# Fitting a minibinder to an FlgN family protein

A phenylalanine sits just past the end of a helix in the FlgN family protein of Desulfurobacterium thermolithotrophum, and four residues of the starting binder gathered around it. From there, the interface ran along helices that mix leucines and isoleucines with glutamates and polar side chains.

The target sequence: MDVIKVLENFKSLLIKEKSLLIKGVIDEETTNELSQLEKKKLDILSELSQLDVKALKQYSSLLREIEQLNKEIESLILNNLHFIESILKEIFPERETVYGSDGKNLGEVSIFNRKI

The starting design, a 94-residue helical minibinder: DRKKLIRALEKKAERIIRAFNKHRPPLSDDQFKIIRQFFKNLALKIFILVGGDNFPAYRELFEILDQLEEASSIDELIEFIEEFIELVEYKIFH

Structure prediction before any mutation:
């Protein structure tokens, strides 16, 4: 196993993943691309799990870049949650509570108005 | 905090599932496909946040995520999402 090439491949997958999440709109094509990326990440993680942690420490600069990319990806996860709310409003009774309460609601369907 | 984000996404899924169970709205084929896409996207986001700390469970999560495209009814889709969430809570966070 060429560890540095494997880590560079993982980094490139994270860069691509970040670019897909920045788009802010998750359509079917983008979601399928993300899923394919996650499968490739899973395969690389399987290869890396065979290594002793000591073998990885010599690549600390690259591992820090990977960690930073992971943190950036985490911050982007919530970017497009509002997109889906318009679809759910079409499917469920409009403007009324989605049943929880008589409360209010308008627009304030409790499943739609949470801060995350 | 990764765990807080994961639980927020799970809560959003659970509320939507509760709404479907309560109202049981009729869905056109196109509407069903959009809902299936939404749940795949939400599960994928949880999957990304979980990471590979428990690799056997992480692989099992991906298998469920992959099965979401094969759901042919809202009941099937809900079953897969609930299985996904249960695995995250039981094997990743217990």
């Amino acid at each position: 196993m060429d560890v540095i090439k494997v880590l560079e491949n993982f980094k490139s997958l994270l860069i691509k993943e970040k670019s897909l999440l920045i788009k802010g709109v998750i359509d079917e094509e983008t979601t399928n691309e993300l899923s394919q990326l996650e499968k490739k990440k899973l395969d690389i993680l399987s290869e890396l799990s065979q290594l002793d942690v000591k073998a990885l420490k010599q690549y600390s600069s690259l591992l820090r870049e990977i960690e930073q990319l992971n943190k950036e990806i985490e911050s982007l996860i919530l970017n497009n949650l509002h997109f889906i709310e318009s679809i759910l409003k079409e499917i469920f009774p409009e403007r009324e509570t989605v049943y929880g309460s008589d409360g209010k609601n308008l627009g304030e369907v409790s499943i739609f108005n949470r801060k995350i | 905090d990764r765990k807080k984000l994961i639980r927020a996404l799970e809560k959003k899924a659970e509320r939507i599932i509760r709404a479907f169970n309560k109202h049981r709205p009729p869905l056109s084929d196109d509407q069903f496909k959009i809902i299936r896409q939404f749940f795949k996207n939400l599960a994928l986001k949880i999957f990304i946040l979980v990471g590979g700390d428990n690799f056997p469970a992480y692989r099992e999560l991906f298998e469920i995520l992959d099965q979401l495209e094969e759901a042919s009814s809202i009941d099937e889709l809900i079953e897969f999402i609930e299985e996904f969430i249960e695995l995250v809570e039981y094997k990743i966070f217990h």

Every structure and binding effect described here was computed, and however believable, none was measured. Each candidate made two substitutions in the binder and was compared with the current lead, initially the starting design.

## His23→Leu and Lys40→Gly

With His23→Leu and Lys40→Gly, computed binding went down sharply. His23 had rested against that phenylalanine, the target's Phe92, while Lys40 lay on target Thr31 and hydrogen-bonded to Asn32. The candidate could not be placed reliably, so its contacts are unknown. Glycine removes a side chain and tends to destabilize helices, which may have contributed.

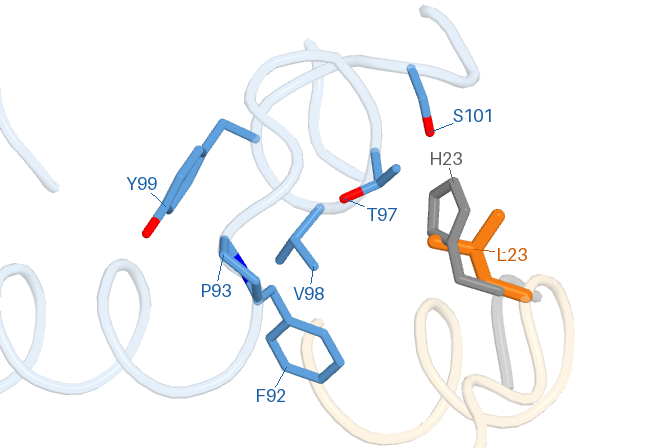
His23→Leu near target Phe92, Pro93 and Tyr99, with the old side chain gray, the new one orange and target residues blue. Here and below, any dashes link polar atoms that lie close in one sampled model; the discussion ignores those that don't recur across predictions.

## Arg2→Tyr and Leu9→Val

Arg2→Tyr and Leu9→Val, both in the first helix, were predicted to impair binding greatly. Arg2 had leaned on target Glu74, which tyrosine hardly reached. Valine kept leucine's contact with target Leu81, but the binder shifted. Losing a positive charge beside a glutamate and shortening a hydrophobic side chain could both have hurt, despite a new salt bridge from binder Arg15 to target Glu85.

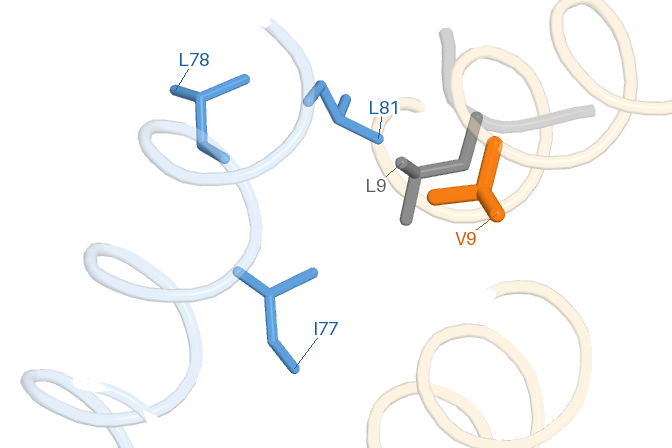
Leu9→Val beside target Ile77, Leu78 and Leu81.

## Lys45→Leu and Asp66→Glu

The candidate carrying Lys45→Leu and Asp66→Glu was predicted to bind much more tightly and became the current lead. Lys45, in the second helix, had touched target Ile77 and hydrogen-bonded to Asn80. Leucine lay against both without that bond. Glu66 only grazed target Lys39, where aspartate had made no lasting contact.

Leucine plausibly avoided the cost of burying a charge in largely hydrophobic surroundings, though neither substitution was tried alone. The binder also repositioned, with its Ala19 and Phe20 leaving target Phe92.

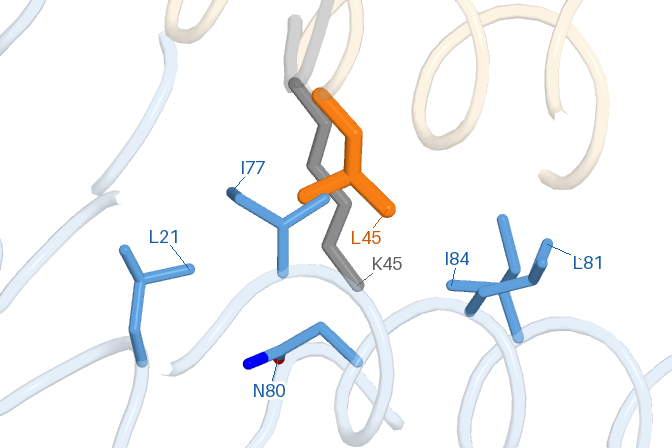
Lys45→Leu among target Leu21, Ile77, Asn80, Leu81 and Ile84.

## Asn41→Gln and Phe84→His

Pairing Asn41→Gln with Phe84→His sent computed binding far down. Asn41 had hydrogen-bonded to target Thr31 and touched Ile84. Glutamine did both and also bonded to the backbone of target Val25. Binder position 84, in the fourth helix, had no stable target contact before or after, so histidine may have disturbed the binder's own packing.

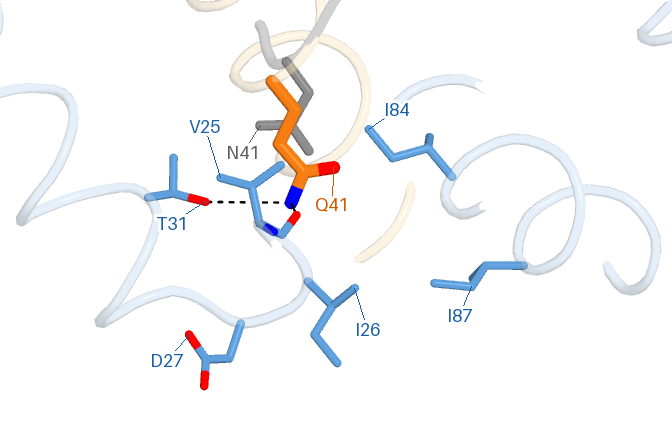
Asn41→Gln near target Val25, Thr31 and Ile84.

## Gln37→Glu and Asn41→Gln

Gln37→Glu together with Asn41→Gln was predicted to impair binding. Gln41 again reached the target's Val25 backbone. Glu37 preserved glutamine's hydrogen bond to target Thr31 but brought a negative charge close to target Glu28. That repulsion may have outweighed the added bond.

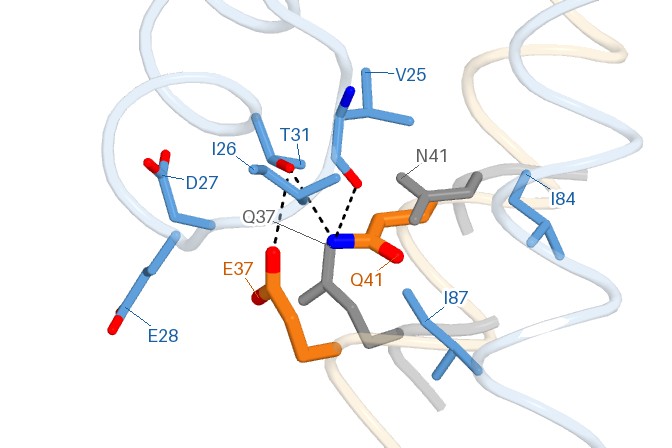
Gln37→Glu and Asn41→Gln beside target Val25, Glu28 and Thr31.

## Leu44→Val and Phe62→Asp

Much weaker binding was predicted for Leu44→Val with Phe62→Asp. Leu44 had covered target Ser35 and Glu38, whereas valine met Thr31 and Leu34 in a shifted pose. Phe62, in the third helix, had spanned target Glu38, Lys39 and Leu42. Aspartate retained only Lys39, forming a salt bridge that probably could not replace the ring's broad coverage.

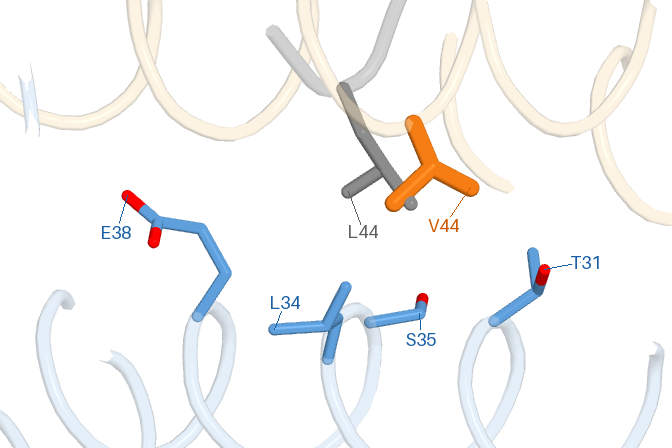
Leu44→Val next to target Thr31, Leu34, Ser35 and Glu38.

## Phe38→Tyr and Leu45→Phe

Phe38→Tyr and Leu45→Phe left computed binding about level, and the current lead stayed. Tyr38 kept phenylalanine's contacts with target Ile84 and Leu88 but lost Glu85. Phe45 reached beyond Ile77 and Asn80 to the target's Leu21, Val25, Leu34 and Ile84. The pocket appeared roomy enough for a ring, yet the pair brought no net gain.

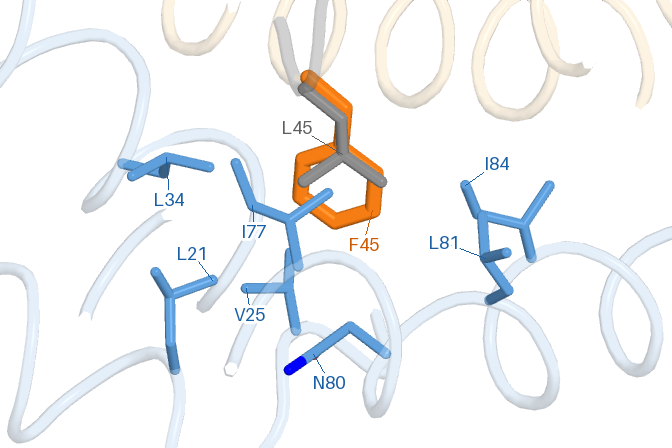
Leu45→Phe among target Leu21, Val25, Leu34, Ile77, Asn80 and Ile84.

## Phe47→Leu and Leu49→Ser

Computed binding fell steeply with Phe47→Leu and Leu49→Ser. Position 47 touched target Glu38 with either side chain. Leu49 had sat against target Glu74 and Ile77, but serine only brushed Ile77. A small polar residue likely left that patch poorly covered.

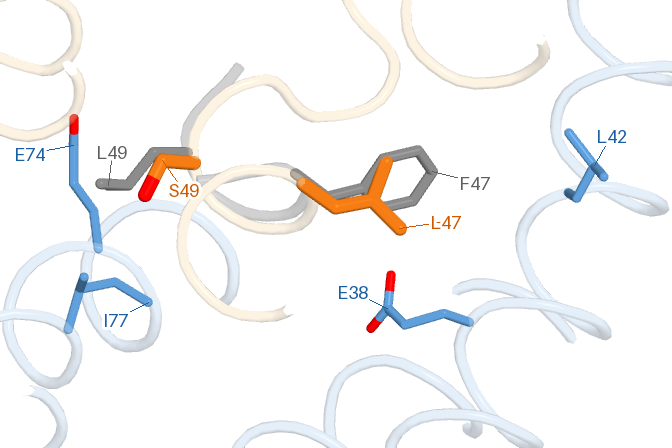
Phe47→Leu and Leu49→Ser with target Glu38, Leu42, Glu74 and Ile77.

## Phe47→Leu and Phe62→Leu

Combining Phe47→Leu with Phe62→Leu was predicted to weaken binding. Leu47 again stayed on target Glu38, while Leu62 held Lys39 and Leu42 but lost Glu38. Binder Ile48 lost that glutamate too. Hydrophobicity alone may be insufficient here, since flat rings can cover the carbon stems of charged side chains more broadly than leucine does.

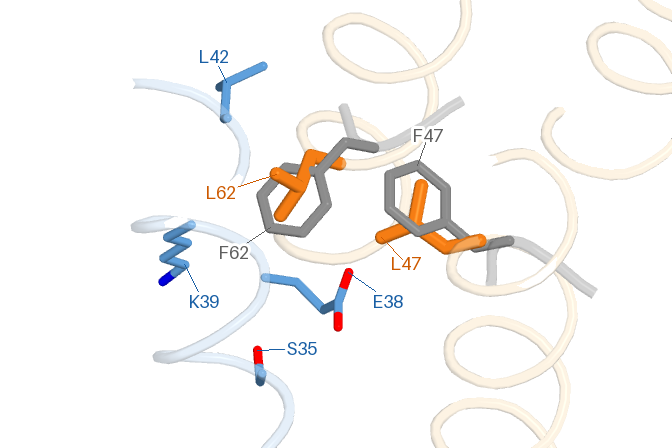
Phe47→Leu and Phe62→Leu near target Ser35, Glu38, Lys39 and Leu42.

## Asn41→Gln and Phe62→Glu

The design with Asn41→Gln and Phe62→Glu was predicted to bind far more weakly. Gln41 kept the hydrogen bond to target Thr31 and added contact with Val25. Glu62 touched target Lys39 and Leu42 but, like aspartate and leucine before it, missed Glu38. Placing an acid near a leucine and another acid probably compounded the loss of the ring.

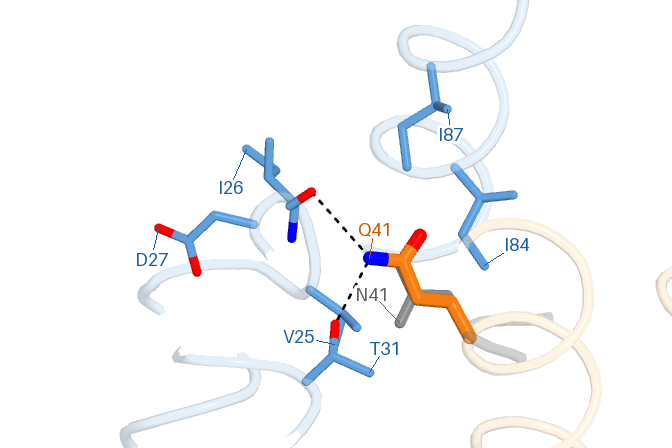
Asn41→Gln alongside target Val25, Thr31 and Ile84.

## Ala19→Ile and Leu44→Phe

Ala19→Ile plus Leu44→Phe produced a large drop in computed binding. Ala19 had touched Phe112 in the target's tail, and isoleucine met Phe92 instead. Phe44 added target Thr31 and Leu34 to leucine's contacts, but binder Gln37 and Asn41 stopped packing against Thr31. The same losses had accompanied Val44, suggesting that leucine's shape suits this spot.

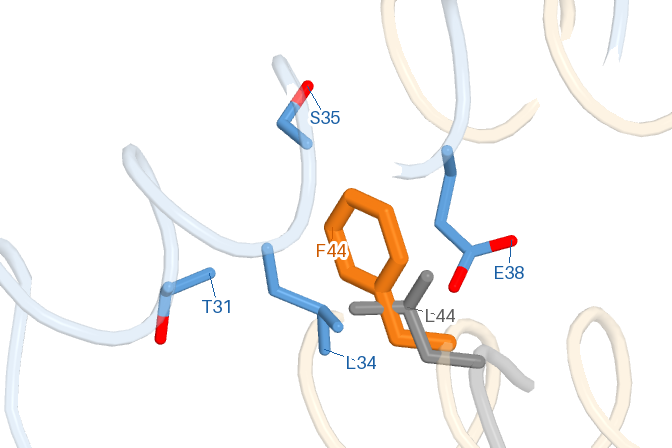
Leu44→Phe against target Thr31, Leu34, Ser35 and Glu38.

## Ala19→Val and Phe62→Tyr

Predicted binding was essentially unchanged by Ala19→Val and Phe62→Tyr, which were not kept. Valine gave up target Phe112 and merely skimmed Val109. Tyrosine preserved the contacts with target Glu38, Lys39 and Leu42 and added a hydrogen bond to the Ser35 backbone. This fits a preference for an aromatic ring at binder position 62.

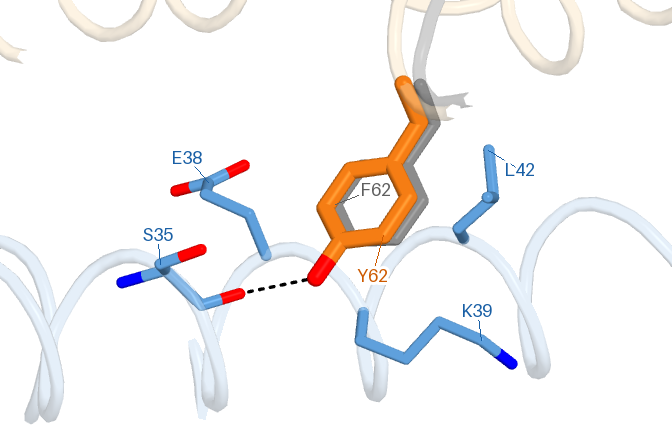
Phe62→Tyr beside target Ser35, Glu38, Lys39 and Leu42.

## Ala19→Asp and Asn41→Gln

Ala19→Asp with Asn41→Gln was predicted to improve binding, and this candidate became the current lead. Where alanine had simply touched target Phe112, aspartate also hydrogen-bonded to Ser110 and the backbones of Ile111 and Phe112. Gln41 bonded to both target Thr31 and the Val25 backbone, although binder Gln37 let go of Thr31.

A carboxylate can accept bonds from a loop's exposed backbone NH groups, which isoleucine and valine side chains cannot. Asp19 may therefore have anchored the tail. Gln41 had appeared in three weaker candidates with other partners, so its own contribution remained uncertain.

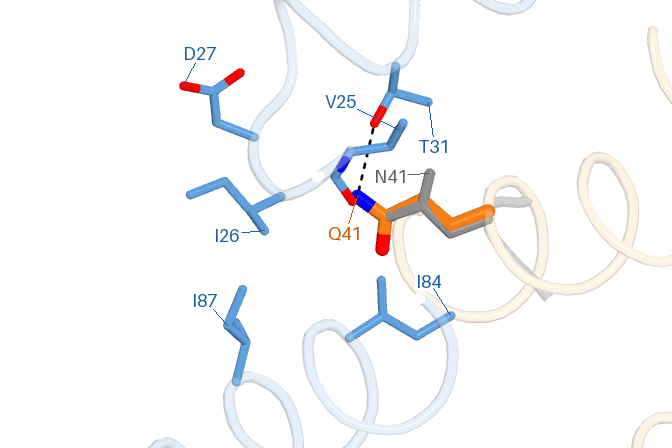
Asn41→Gln with target Val25, Ile26, Thr31 and Ile84.

## Phe20→Tyr and Ile34→Lys

Computed binding held roughly steady with Phe20→Tyr and Ile34→Lys, leaving the current lead in place. Tyrosine rested on target Phe112 as phenylalanine had. Lys34 lost isoleucine's contact with target Leu88 but kept Ile91, perhaps because lysine's carbon chain can cover a hydrophobic residue while its charge stays in water.

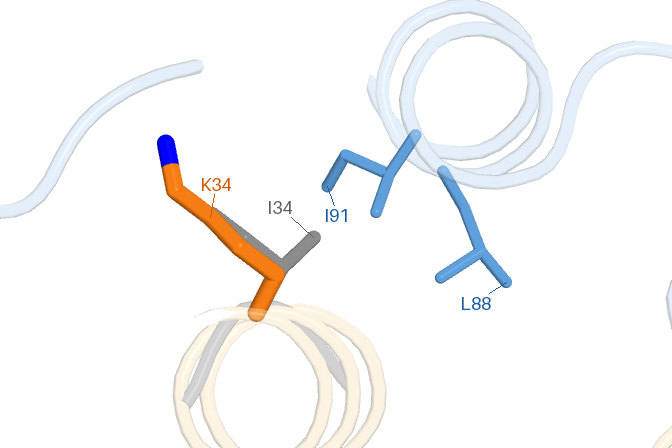
Ile34→Lys near target Leu88 and Ile91.

## Ile16→Thr and Tyr58→Phe

After Ile16→Thr and Tyr58→Phe, computed binding went down. Position 58 lay on the target's Leu42 and Leu45 with or without its hydroxyl. Ile16 had bridged target Leu88, Ile111 and Phe112, while threonine scarcely touched Phe112. Binder Asp19 also lost its hydrogen bonds to the tail, suggesting that Ile16 helped position that segment.

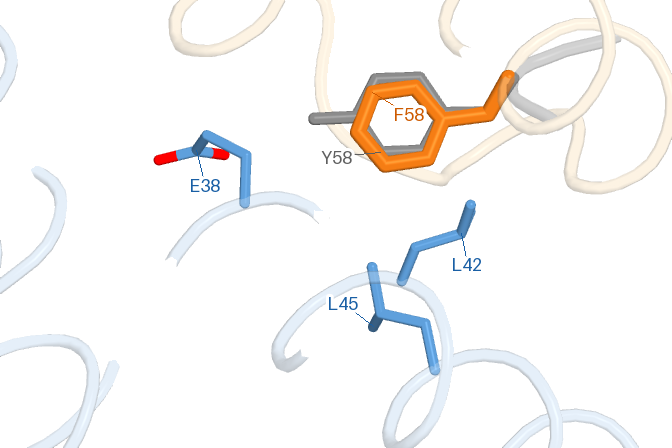
Tyr58→Phe next to target Glu38, Leu42 and Leu45.

## Arg2→Ile and Gly52→Asn

Arg2→Ile and Gly52→Asn were predicted to impair binding severely. Isoleucine still touched target Glu74, but without arginine's complementary charge. Gly52, in a binder loop, had lightly met target Leu45, and asparagine contacted Asn70 instead. Glycine permits backbone angles that most residues disfavor, so the loop may have been strained. Distant contacts with target Ile91 and Phe92 were also lost.

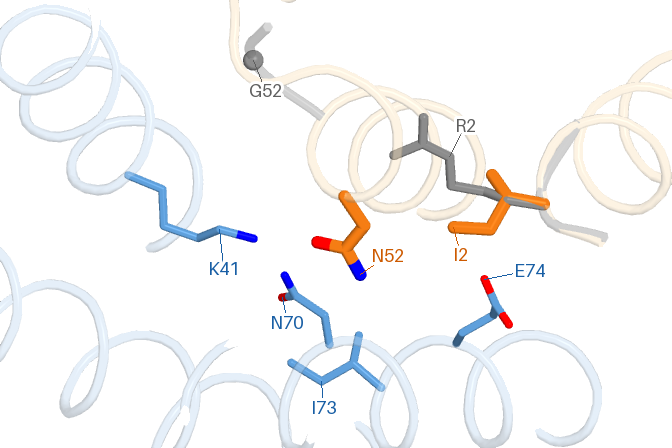
Arg2→Ile and Gly52→Asn near target Lys41, Asn70, Ile73 and Glu74, with the old binder laid onto the new pose.

## Leu9→Tyr and Lys40→Glu

With Leu9→Tyr and Lys40→Glu, the binder was predicted to bind more weakly. Leu9 had covered target Ile77 and Leu81. Tyrosine left Ile77 and hydrogen-bonded to Glu85 and the Leu81 backbone. Glu40 touched target Thr31 as lysine had, but reversed the charge beside an acidic stretch. That reversal, or binder Arg2 and Leu5 losing their target contacts, may have outweighed the new bonds.

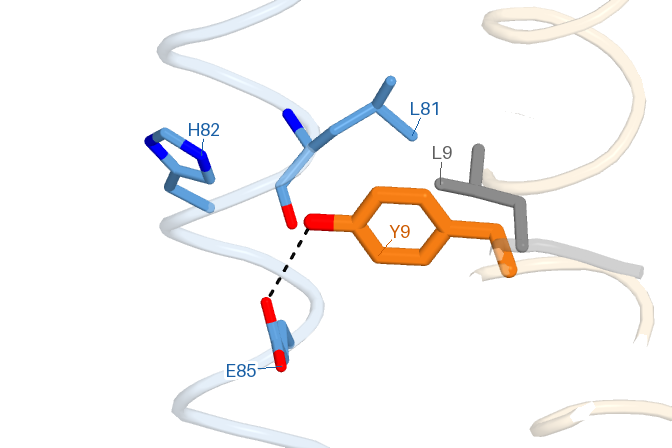
Leu9→Tyr beside target Leu81, His82 and Glu85, with the old binder laid onto the new pose.

## Ile48→Leu and Leu65→Met

Ile48→Leu and Leu65→Met drove computed binding sharply down. Ile48 had fitted among target Glu17, Leu34 and Glu38, whereas leucine met Glu38 and Ile77. Position 65 hardly touched target Ser35 in either form. Binder Arg2, Leu5 and Leu9 all lost contacts, so the altered side-chain shapes may have changed how the helices sat together.

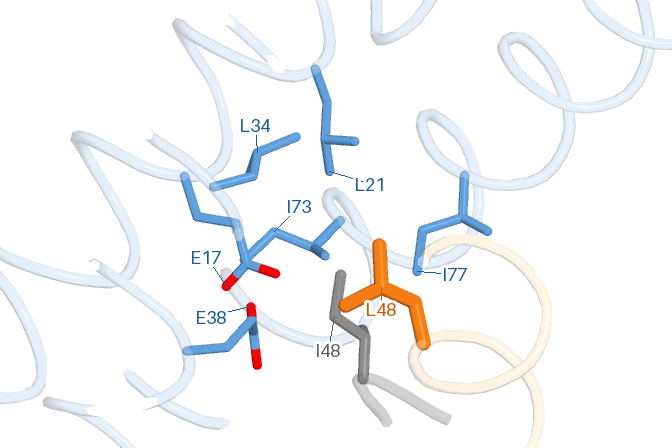
Ile48→Leu among target Glu17, Leu34, Glu38 and Ile77.

## The resulting design

The best design overall carried Ala19→Asp, Asn41→Gln, Lys45→Leu and Asp66→Glu. It was predicted to bind much more tightly than the starting design, with a confidently modelled interface.

Its sequence: DRKKLIRALEKKAERIIRDFNKHRPPLSDDQFKIIRQFFKQLALLIFILVGGDNFPAYRELFEILEQLEEASSIDELIEFIEEFIELVEYKIFH

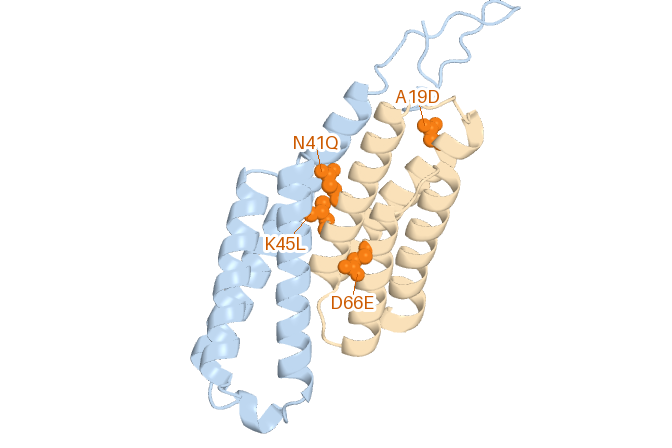
The whole final complex, with the target pale blue, the binder pale orange and side chains that differ from the start shown as orange spheres.

## What this target wants from a binder

Because substitutions came in pairs, preferences at single positions are inferences. The predictions favor a hydrophobic center, with leucine or possibly phenylalanine at binder position 45, facing target Ile77 and Asn80. Around it, they favor keeping binder Leu9, Leu44, Ile48 and Leu49. Binder position 62 appears to need an aromatic ring across target Glu38, Lys39 and Leu42, with Phe47, Phe55 and Tyr58 extending the binder's coverage of that helix.

Toward the edges, the predictions favor aspartate at binder position 19 for the backbone of the target's tail, supported by hydrophobic Ile16 and a ring at position 20. Binder Gln41 can link target Val25 and Thr31, and Arg2 complements target Glu74.

The predictions argue against acids at binder positions 37, 40 and 62, small polar replacements at 16 and 49, and disturbing binder Gly52 or Phe84. Added hydrogen bonds and salt bridges often failed to raise computed binding when existing packing was lost along the way.